Q: A phenylalanine sits on a loop in this site, on a DUF4440 domain-containing protein from Actinomycetes.

The target sequence is: MTNEVLVVGAVSAETRAAVTGVVKGLESAFNAHDPIALSEQFAHEASWTNAVGTRLDGREAIAEFSGPAMKGFLRDSYARYDVVKLLEIAPEVIGVNVRQTPTDSSGNPVDGPHGVTTYVVARQPDGWKIVVGQNSAVGGPPAG

The starting 64-residue minibinder is: MSESEKERLAKLRREFVYALEMAAANGYTELYRKLMKVFQDGDGGVSDYSEIERLVEEFKELNR

Predicted complex (target, then binder):
């Protein structure tokens, strides 16, 4: 897989760095199992449909769902998030495609589904944040 | 819990999460409801290990 990111529209180097930083912050929070750090990457009134099919409305709902999940079934889940496309929707509103690859706690790839995720990341008073997100899993169980 | 049991449970948790994500994505509605209930109500498989194994096997059969 190439490391090349498709960029469509007038996406400055500063904007690309900021938006990529949001995705990497989300990755870091997921891998640390830190529901507060995770929710802080979302706008206060964000709309996010997560990989298990739950639509979460707002930063508080995201933290409330994520905390128990990260202490429960997600406690052994890790991933690498790679930005694959940036699309200028408006000067401060960027569409983002992310591939999420399952890993072990050391970052080594493991068998499992890939996440194929779309975010809309926008400039907010408190920085660049995810305002809309839709996660989806792609793939089947290992070999059979 | 022994170290090998912890490793087996960790692998099973990951398989369970995968099954849940795929059931959501593929519209396996009946299985999704079973998996989501355990995901929300469960203690990460500590109390109900065999139920988690059964549900993961059910996913594998359906997704074959």
């Amino acid at each position: 897989m190439t490391n090349e990111v498709l960029v469509v529209g007038a996406v400055s180097a500063e904007t690309r760095a900021a938006v990529t930083g949001v995705v990497k912050g989300l990755e870091s929070a997921f891998n640390a199992h830190d529901p507060i750090a995770l929710s802080e990457q979302f706008a206060h009134e964000a709309s996010w449909t997560n990989a298990v099919g739950t639509r979460l409305d707002g930063r508080e709902a995201i933290a409330e769902f994520s905390g128990p999940a990260m202490k429960g079934f997600l406690r052994d889940s890790y991933a690498r998030y790679d930005v694959v496309k940036l699309l200028e929707i408006a000067p401060e509103v960027i569409g983002v495609n992310v591939r999420q690859t399952p890993t072990d706690s050391s970052g080594n790839p493991v068998d499992g589904p890939h996440g194929v995720t779309t975010y809309v990341v926008a400039r907010q008073p408190d920085g660049w944040k995810i305002v809309v997100g839709q996660n989806s899993a792609v793939g089947g169980p290992p070999a059979g | 819990m022994s170290e090998s049991e912890k490793e087996r449970l960790a692998k099973l948790r990951r398989e369970f999460v995968y099954a849940l994500e795929m059931a959501a994505a593929n519209g396996y509605t009946e299985l999704y409801r079973k998996l989501m209930k355990v995901f929300q109500d469960g203690d990460g498989g500590v109390s109900d290990y065999s139920e988690i194994e059964r549900l993961v096997e059910e996913f594998k059969e359906l997704n074959r």

How does the binder meet that ring?

A: Every structure and outcome here comes from a prediction, with nothing measured experimentally. The ring is target Phe73, and all three binder helices touch it. Other contacts involve target Arg75, Asp76 and Val52.

Q: What does Phe59→Leu do in the first round?

A: Predicted affinity falls sharply. Neither side chain, in the binder's third helix, keeps a target contact, so the interface doesn't explain the loss. The ring may support the binder's own fold.

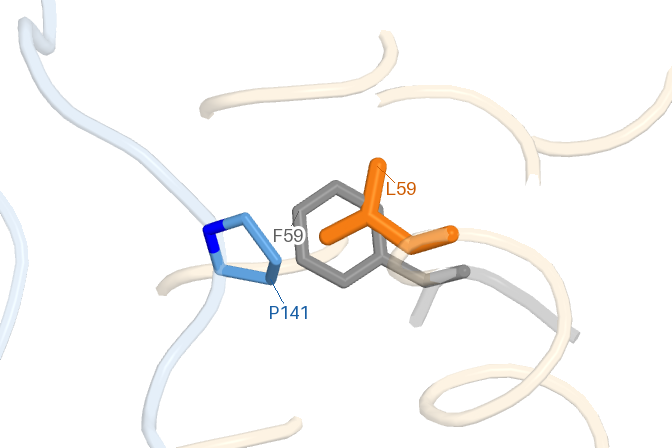
Phe59→Leu with target Pro141, showing the old side chain in gray, the new in orange and the target in blue. Dashes in these pictures mark polar contacts in a single prediction; only those that persist from model to model count as bonds in the text.

Q: And Arg13→Asp with Gly42→Met?

A: Computed binding goes far down, and the binder has no reliable placement. Arg13, in the first helix, had lain against target Phe73 and Arg75 and formed a salt bridge with Asp76. Aspartate might repel that partner, though the loop swap at 42 could also contribute.

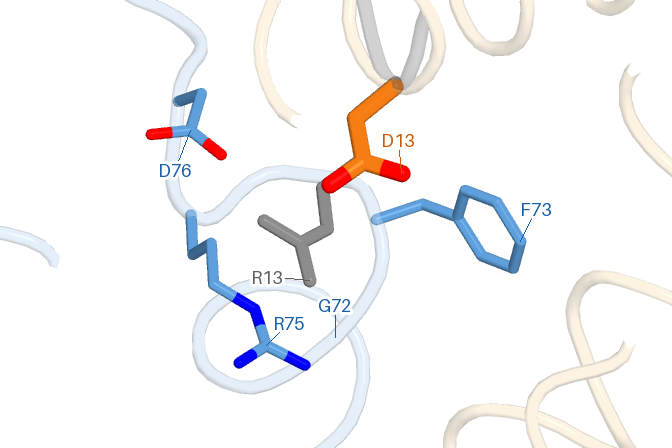
Arg13→Asp, overlaid on the earlier pose, with target Phe73, Arg75 and Asp76.

Q: What about Leu20→Lys with Phe59→Asn?

A: The pair is expected to reduce affinity greatly, and the docking becomes uncertain. First-helix Leu20 had touched target Val52. A charge may suit that nonpolar spot poorly, or losing Phe59 may again be costly.

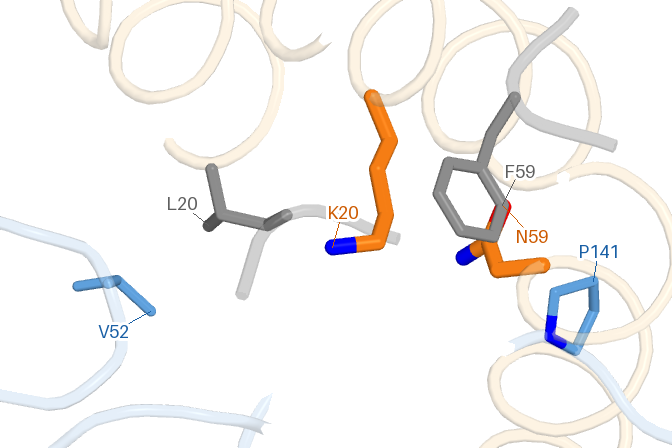
Leu20→Lys and Phe59→Asn, overlaid on the earlier pose, with target Val52 and Pro141.

Q: How does the binder's Ile52→Met fare?

A: Predicted affinity rises, making this the running best. Both side chains reach target Phe73 from the third helix, and the backbone of binder Gly44 gains a hydrogen bond to target Arg75. Flexible, unbranched methionine may fit the ring more comfortably.

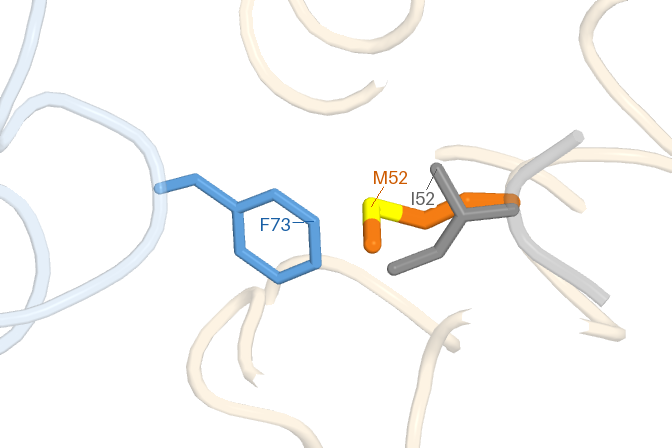
Ile52→Met with target Phe73.

Q: With Met52 kept, what does Met36→Leu do?

A: Computed binding goes down. Second-helix Met36 rests against target Val52, whereas leucine only grazes Val52 and Thr54, and binder Gly44 loses its hydrogen bond. Leucine's shape probably fits less well, despite new contacts from binder Tyr18.

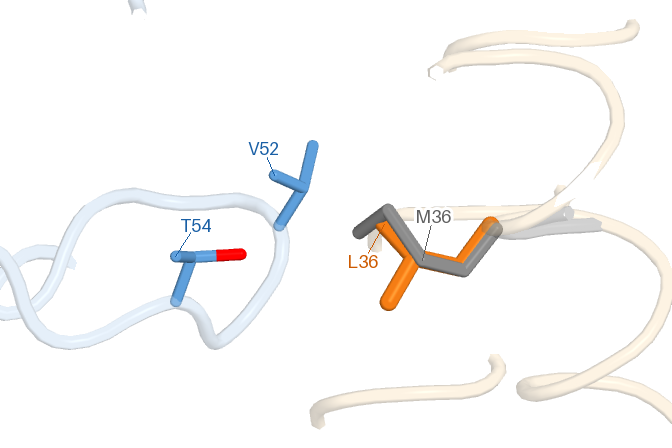
Met36→Leu with target Val52 and Thr54.

Q: And Glu21→Gln with Phe39→Lys?

A: That variant is far inferior by the score, with no dependable binding geometry. First-helix Glu21 had touched target Ala51, while second-helix Phe39 met target Phe65, Ala69 and Phe73. A charge in that hydrophobic patch is a plausible cause, but this round doesn't separate the swaps.

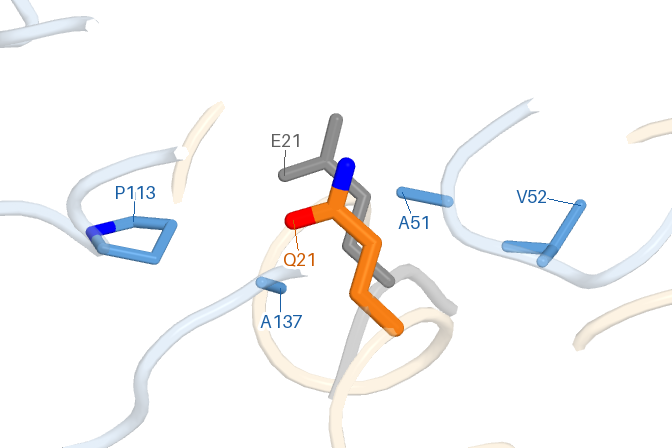
Glu21→Gln with target Ala51, Val52, Pro113 and Ala137.

Q: What happens with Phe16→Asp?

A: Predicted affinity falls steeply, and the binder's position becomes unclear. Phe16, in the first helix, had leaned on target Phe73. A small, charged carboxylate probably cannot replace that contact between rings.

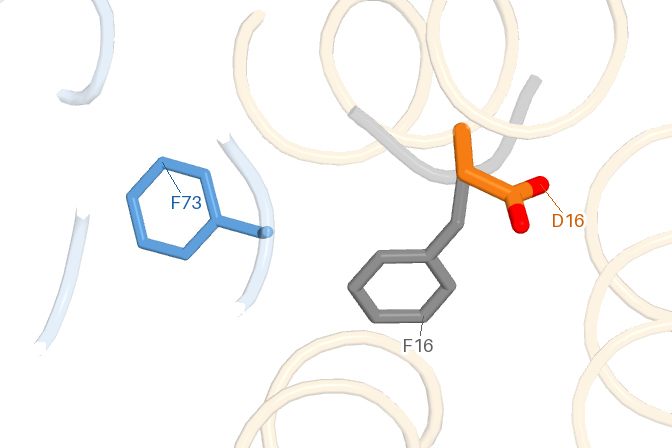
Phe16→Asp with target Phe73.

Q: How about Arg13→Pro with Asp43→Pro?

A: Computed binding goes down heavily, leaving no trustworthy arrangement. Arg13 had supplied the salt bridge, and loop residue Asp43 a backbone hydrogen bond to target Arg75. Proline lacks an amide hydrogen and restricts the backbone, so it could disturb the helix, the loop or both.

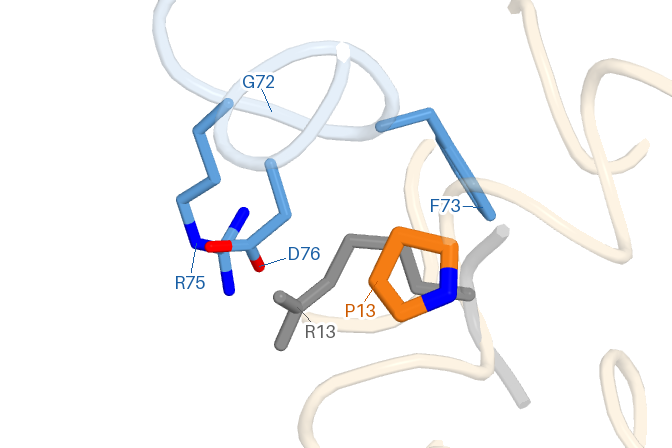
Arg13→Pro, overlaid on the earlier pose, with target Phe73, Arg75 and Asp76.

Q: What comes of Val17→Phe with Tyr32→Gln?

A: A large fall in predicted affinity. Position 17, in the first helix, keeps target Leu74 but trades Phe73 for Val52. In the second helix, Gln32 preserves tyrosine's hydrogen bond to the target Val52 backbone. That suggests bulk at 17 is the trouble, without proving it.

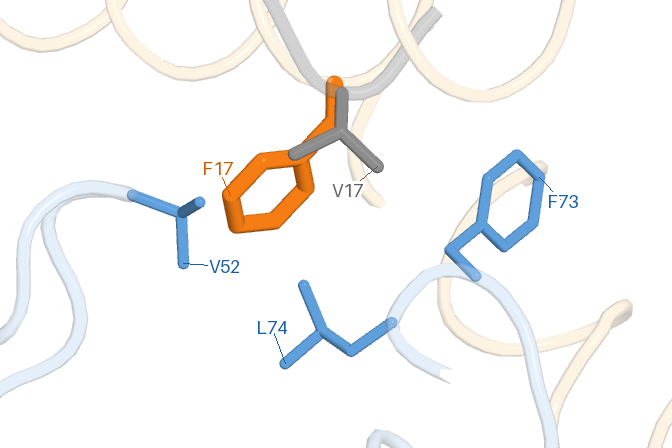
Val17→Phe with target Val52, Phe73 and Leu74.

Q: And Ala24→Arg with Asp48→Gln?

A: Together they are expected to enhance affinity, and both join Met52 in the running best. First-helix Ala24 hardly reached the target, but arginine hydrogen-bonds to the backbones of target Asn50, Ala51 and Asn135 and lies against Gly53. Its long side chain carries several donors suited to backbone carbonyls.

Third-helix Gln48 settles against target Phe73, which aspartate only brushed, and binder Asp43 gains a backbone-to-backbone hydrogen bond with that residue. The binder's Gly44 bond and its Phe39 contact with target Ala69 are lost. Neither swap can take the credit alone.

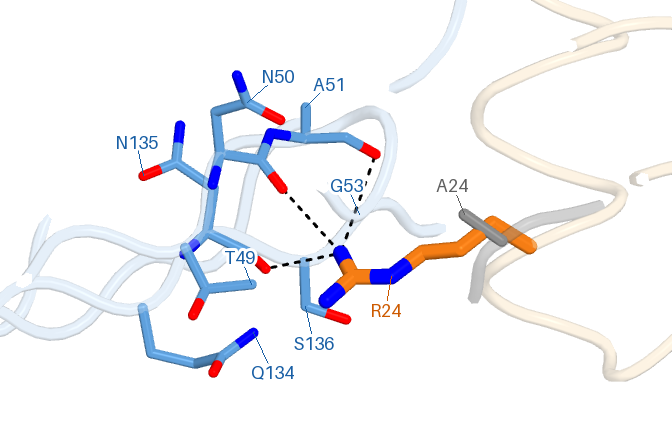
Ala24→Arg with target Asn50, Ala51, Gly53 and Asn135.

Q: What does Glu21→Lys do to that design?

A: Computed binding is about level, so the swap isn't kept. The side chain's contact moves from target Ala51 to Pro113. Tolerance of a reversed charge suggests that charge matters little here.

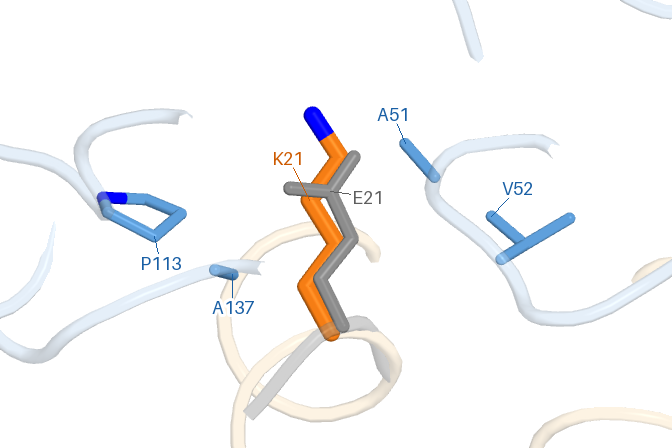
Glu21→Lys with target Ala51, Val52, Pro113 and Ala137.

Q: How do Met36→Tyr and Val46→Ala fare?

A: Predicted affinity falls a long way. Tyr36 hydrogen-bonds to target Thr54 but gives up the packing against Val52, and binder Asp43 and Gln48 lose their contacts with target Phe73. Position 46, in the third helix, has no lasting target contact either way, though it could matter through the fold.

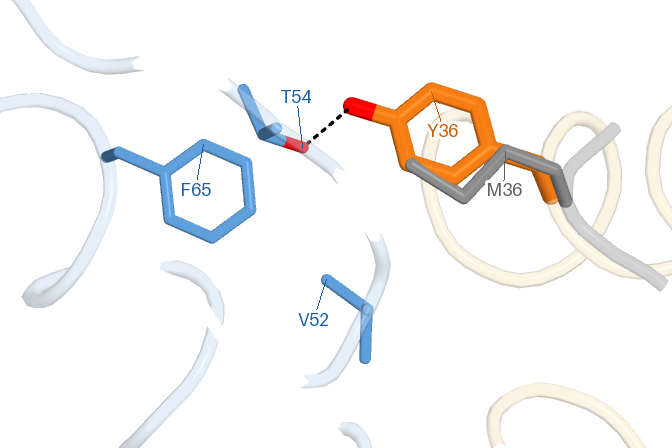
Met36→Tyr with target Val52, Thr54 and Phe65.

Q: And Tyr18→His with Asn26→Arg?

A: They roughly tie with the running best by the score, and neither is carried forward. Both sit in the first helix. Histidine meets target Gly112 and Pro113 as tyrosine does, and Arg26 only skims target Gly139, so the interface changes little.

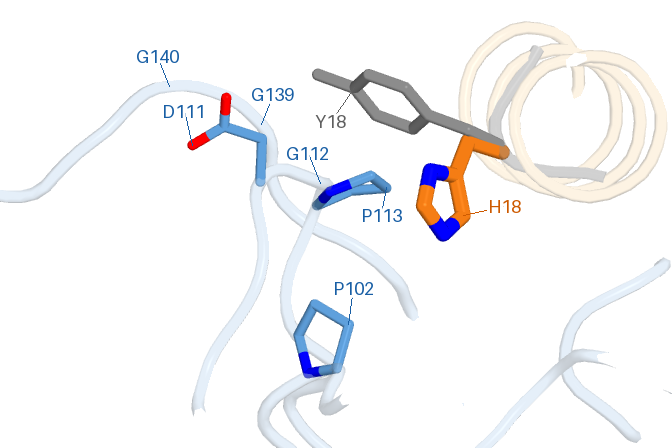
Tyr18→His with target Gly112, Pro113 and Gly139.

Q: What about Asp43→Asn?

A: Predicted affinity holds steady, and Asp43 stays. The hydrogen bonds to target Phe73 and Arg75 persist. They use the binder's backbone, which probably explains why a similar side chain serves equally well.

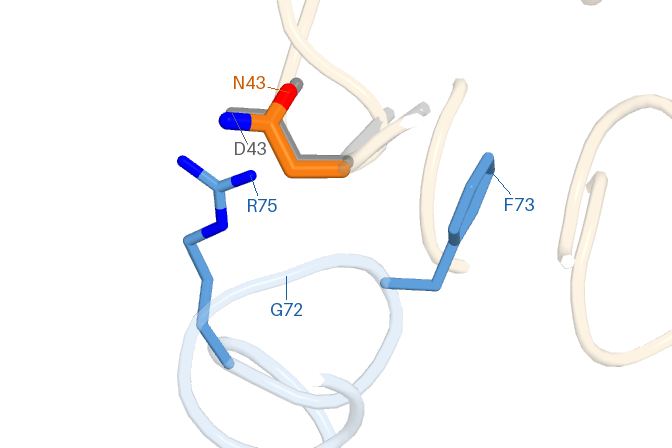
Asp43→Asn with target Gly72, Phe73 and Arg75.

Q: What does the round with Arg13→Lys show?

A: Computed binding goes down sharply. Lysine still touches target Phe73 and hydrogen-bonds to its backbone, but loses the Asp76 salt bridge while remaining near positive Arg75. The binder shifts, its Ala10 and Arg14 leaving target Asp76 and its Val17 leaving Leu74. Charge alone seems insufficient without arginine's reach and forked tip.

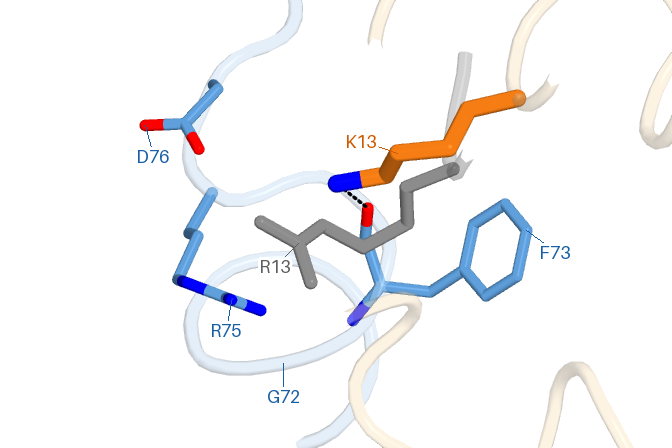
Arg13→Lys with target Phe73, Arg75 and Asp76.

Q: And Val17→Tyr?

A: It is inferior by the score. Like phenylalanine, tyrosine touches target Val52 and Leu74 and gives up Phe73, which binder Gln48 also loses. This lone swap supports the inference that a large ring fits poorly here.

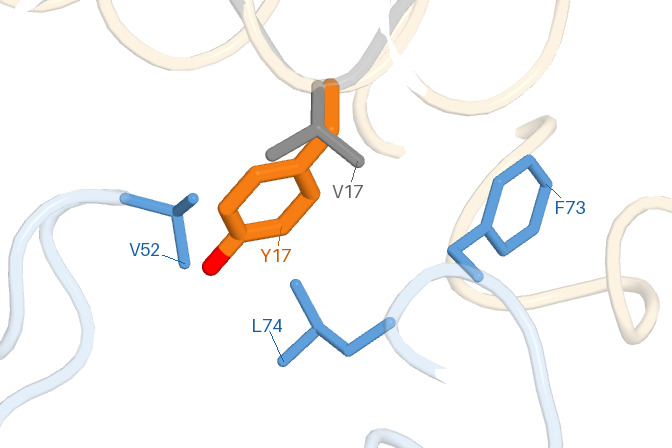
Val17→Tyr with target Val52, Phe73 and Leu74.

Q: How about Arg14→Asn with Val17→Trp?

A: These are expected to reduce affinity severely, and no convincing complex emerges. First-helix Arg14 had rested against target Asp76. Tryptophan may crowd the target's Phe73 loop, although its effect can't be separated from losing that arginine.

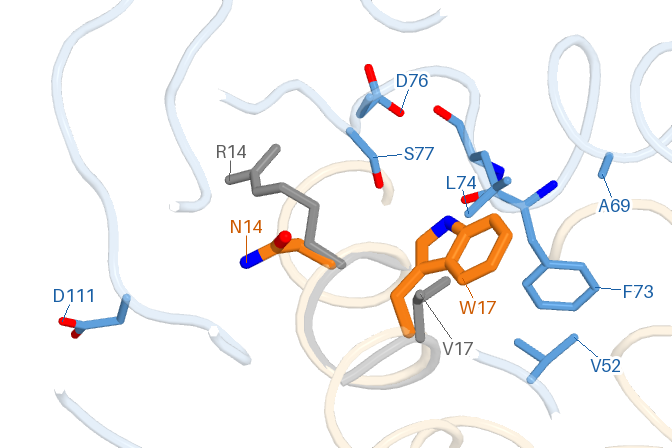
Val17→Trp and Arg14→Asn, overlaid on the earlier pose, with target Val52, Phe73, Leu74 and Asp76.

Q: What does Met52→Arg do?

A: Predicted affinity falls. Arginine still reaches target Phe73, but binder Arg13 and Gln48 no longer do. A charged tip may unsettle the cluster around the ring in a way methionine does not.

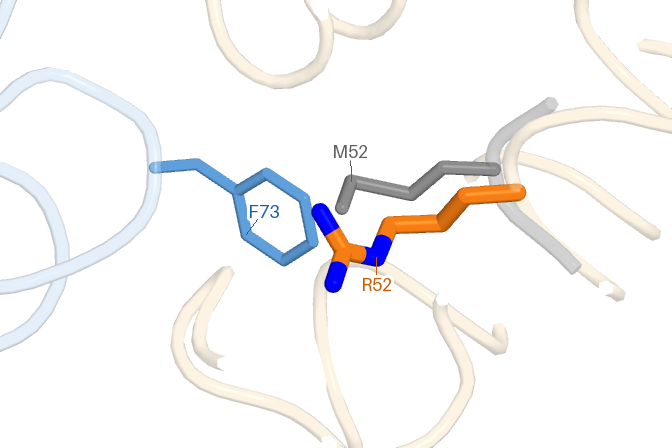
Met52→Arg with target Phe73.

Q: And Phe39→Ser?

A: Computed binding goes far down, and the binder cannot be placed with confidence. Phe39 had contacted target Phe65 and Phe73, and small, polar serine presumably leaves that patch unfilled. The earlier lysine variant fits the same need for a hydrophobic group.

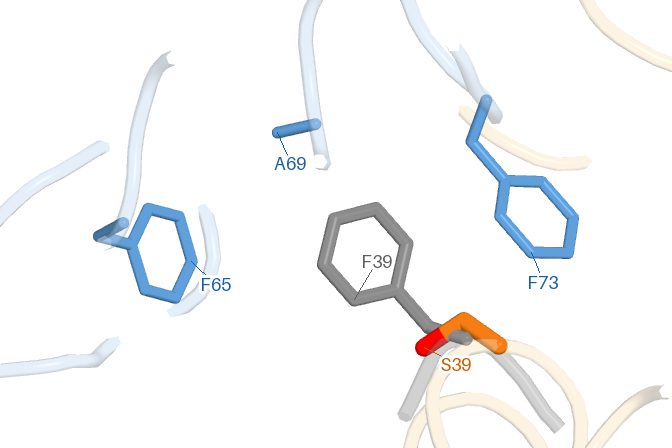
Phe39→Ser, overlaid on the earlier pose, with target Phe65, Ala69 and Phe73.

Q: Which design comes out best overall?

A: The one carrying Ala24→Arg, Asp48→Gln and Ile52→Met. It is far superior to the start by the score, and its interface is predicted with confidence.

Its sequence is: MSESEKERLAKLRREFVYALEMARANGYTELYRKLMKVFQDGDGGVSQYSEMERLVEEFKELNR

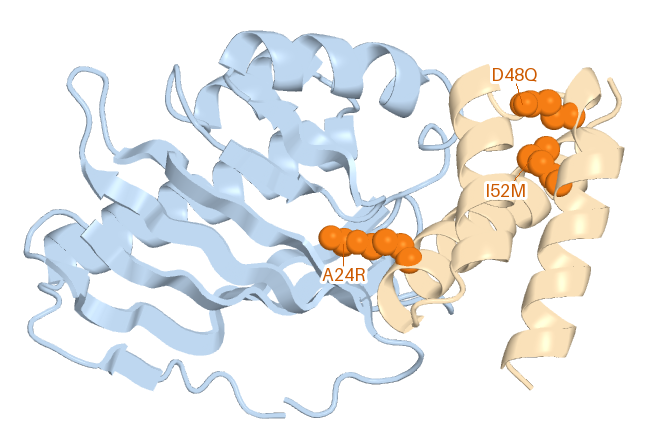
The final complex, with the target in pale blue, the binder in pale orange and the changed side chains as orange spheres.

Q: So what does this target want from a binder?

A: The predictions favor surrounding target Phe73 with aromatic rings at binder positions 16 and 39, a compact valine at 17 and methionine at 52. They favor arginine at 13 for the salt bridge to target Asp76, and nonpolar Leu20 and Met36 against target Val52. Arg24, bonding to the target's backbone, and Gln48, beside target Phe73, are supported as a pair.

Binder positions 18, 21, 26 and 43 tolerate some change. The predictions argue against lysine at 13, large rings at 17, leucine at 36, arginine at 52, small polar or charged replacements at 16 and 39, and removing Phe59, even though it has no stable contact with the target.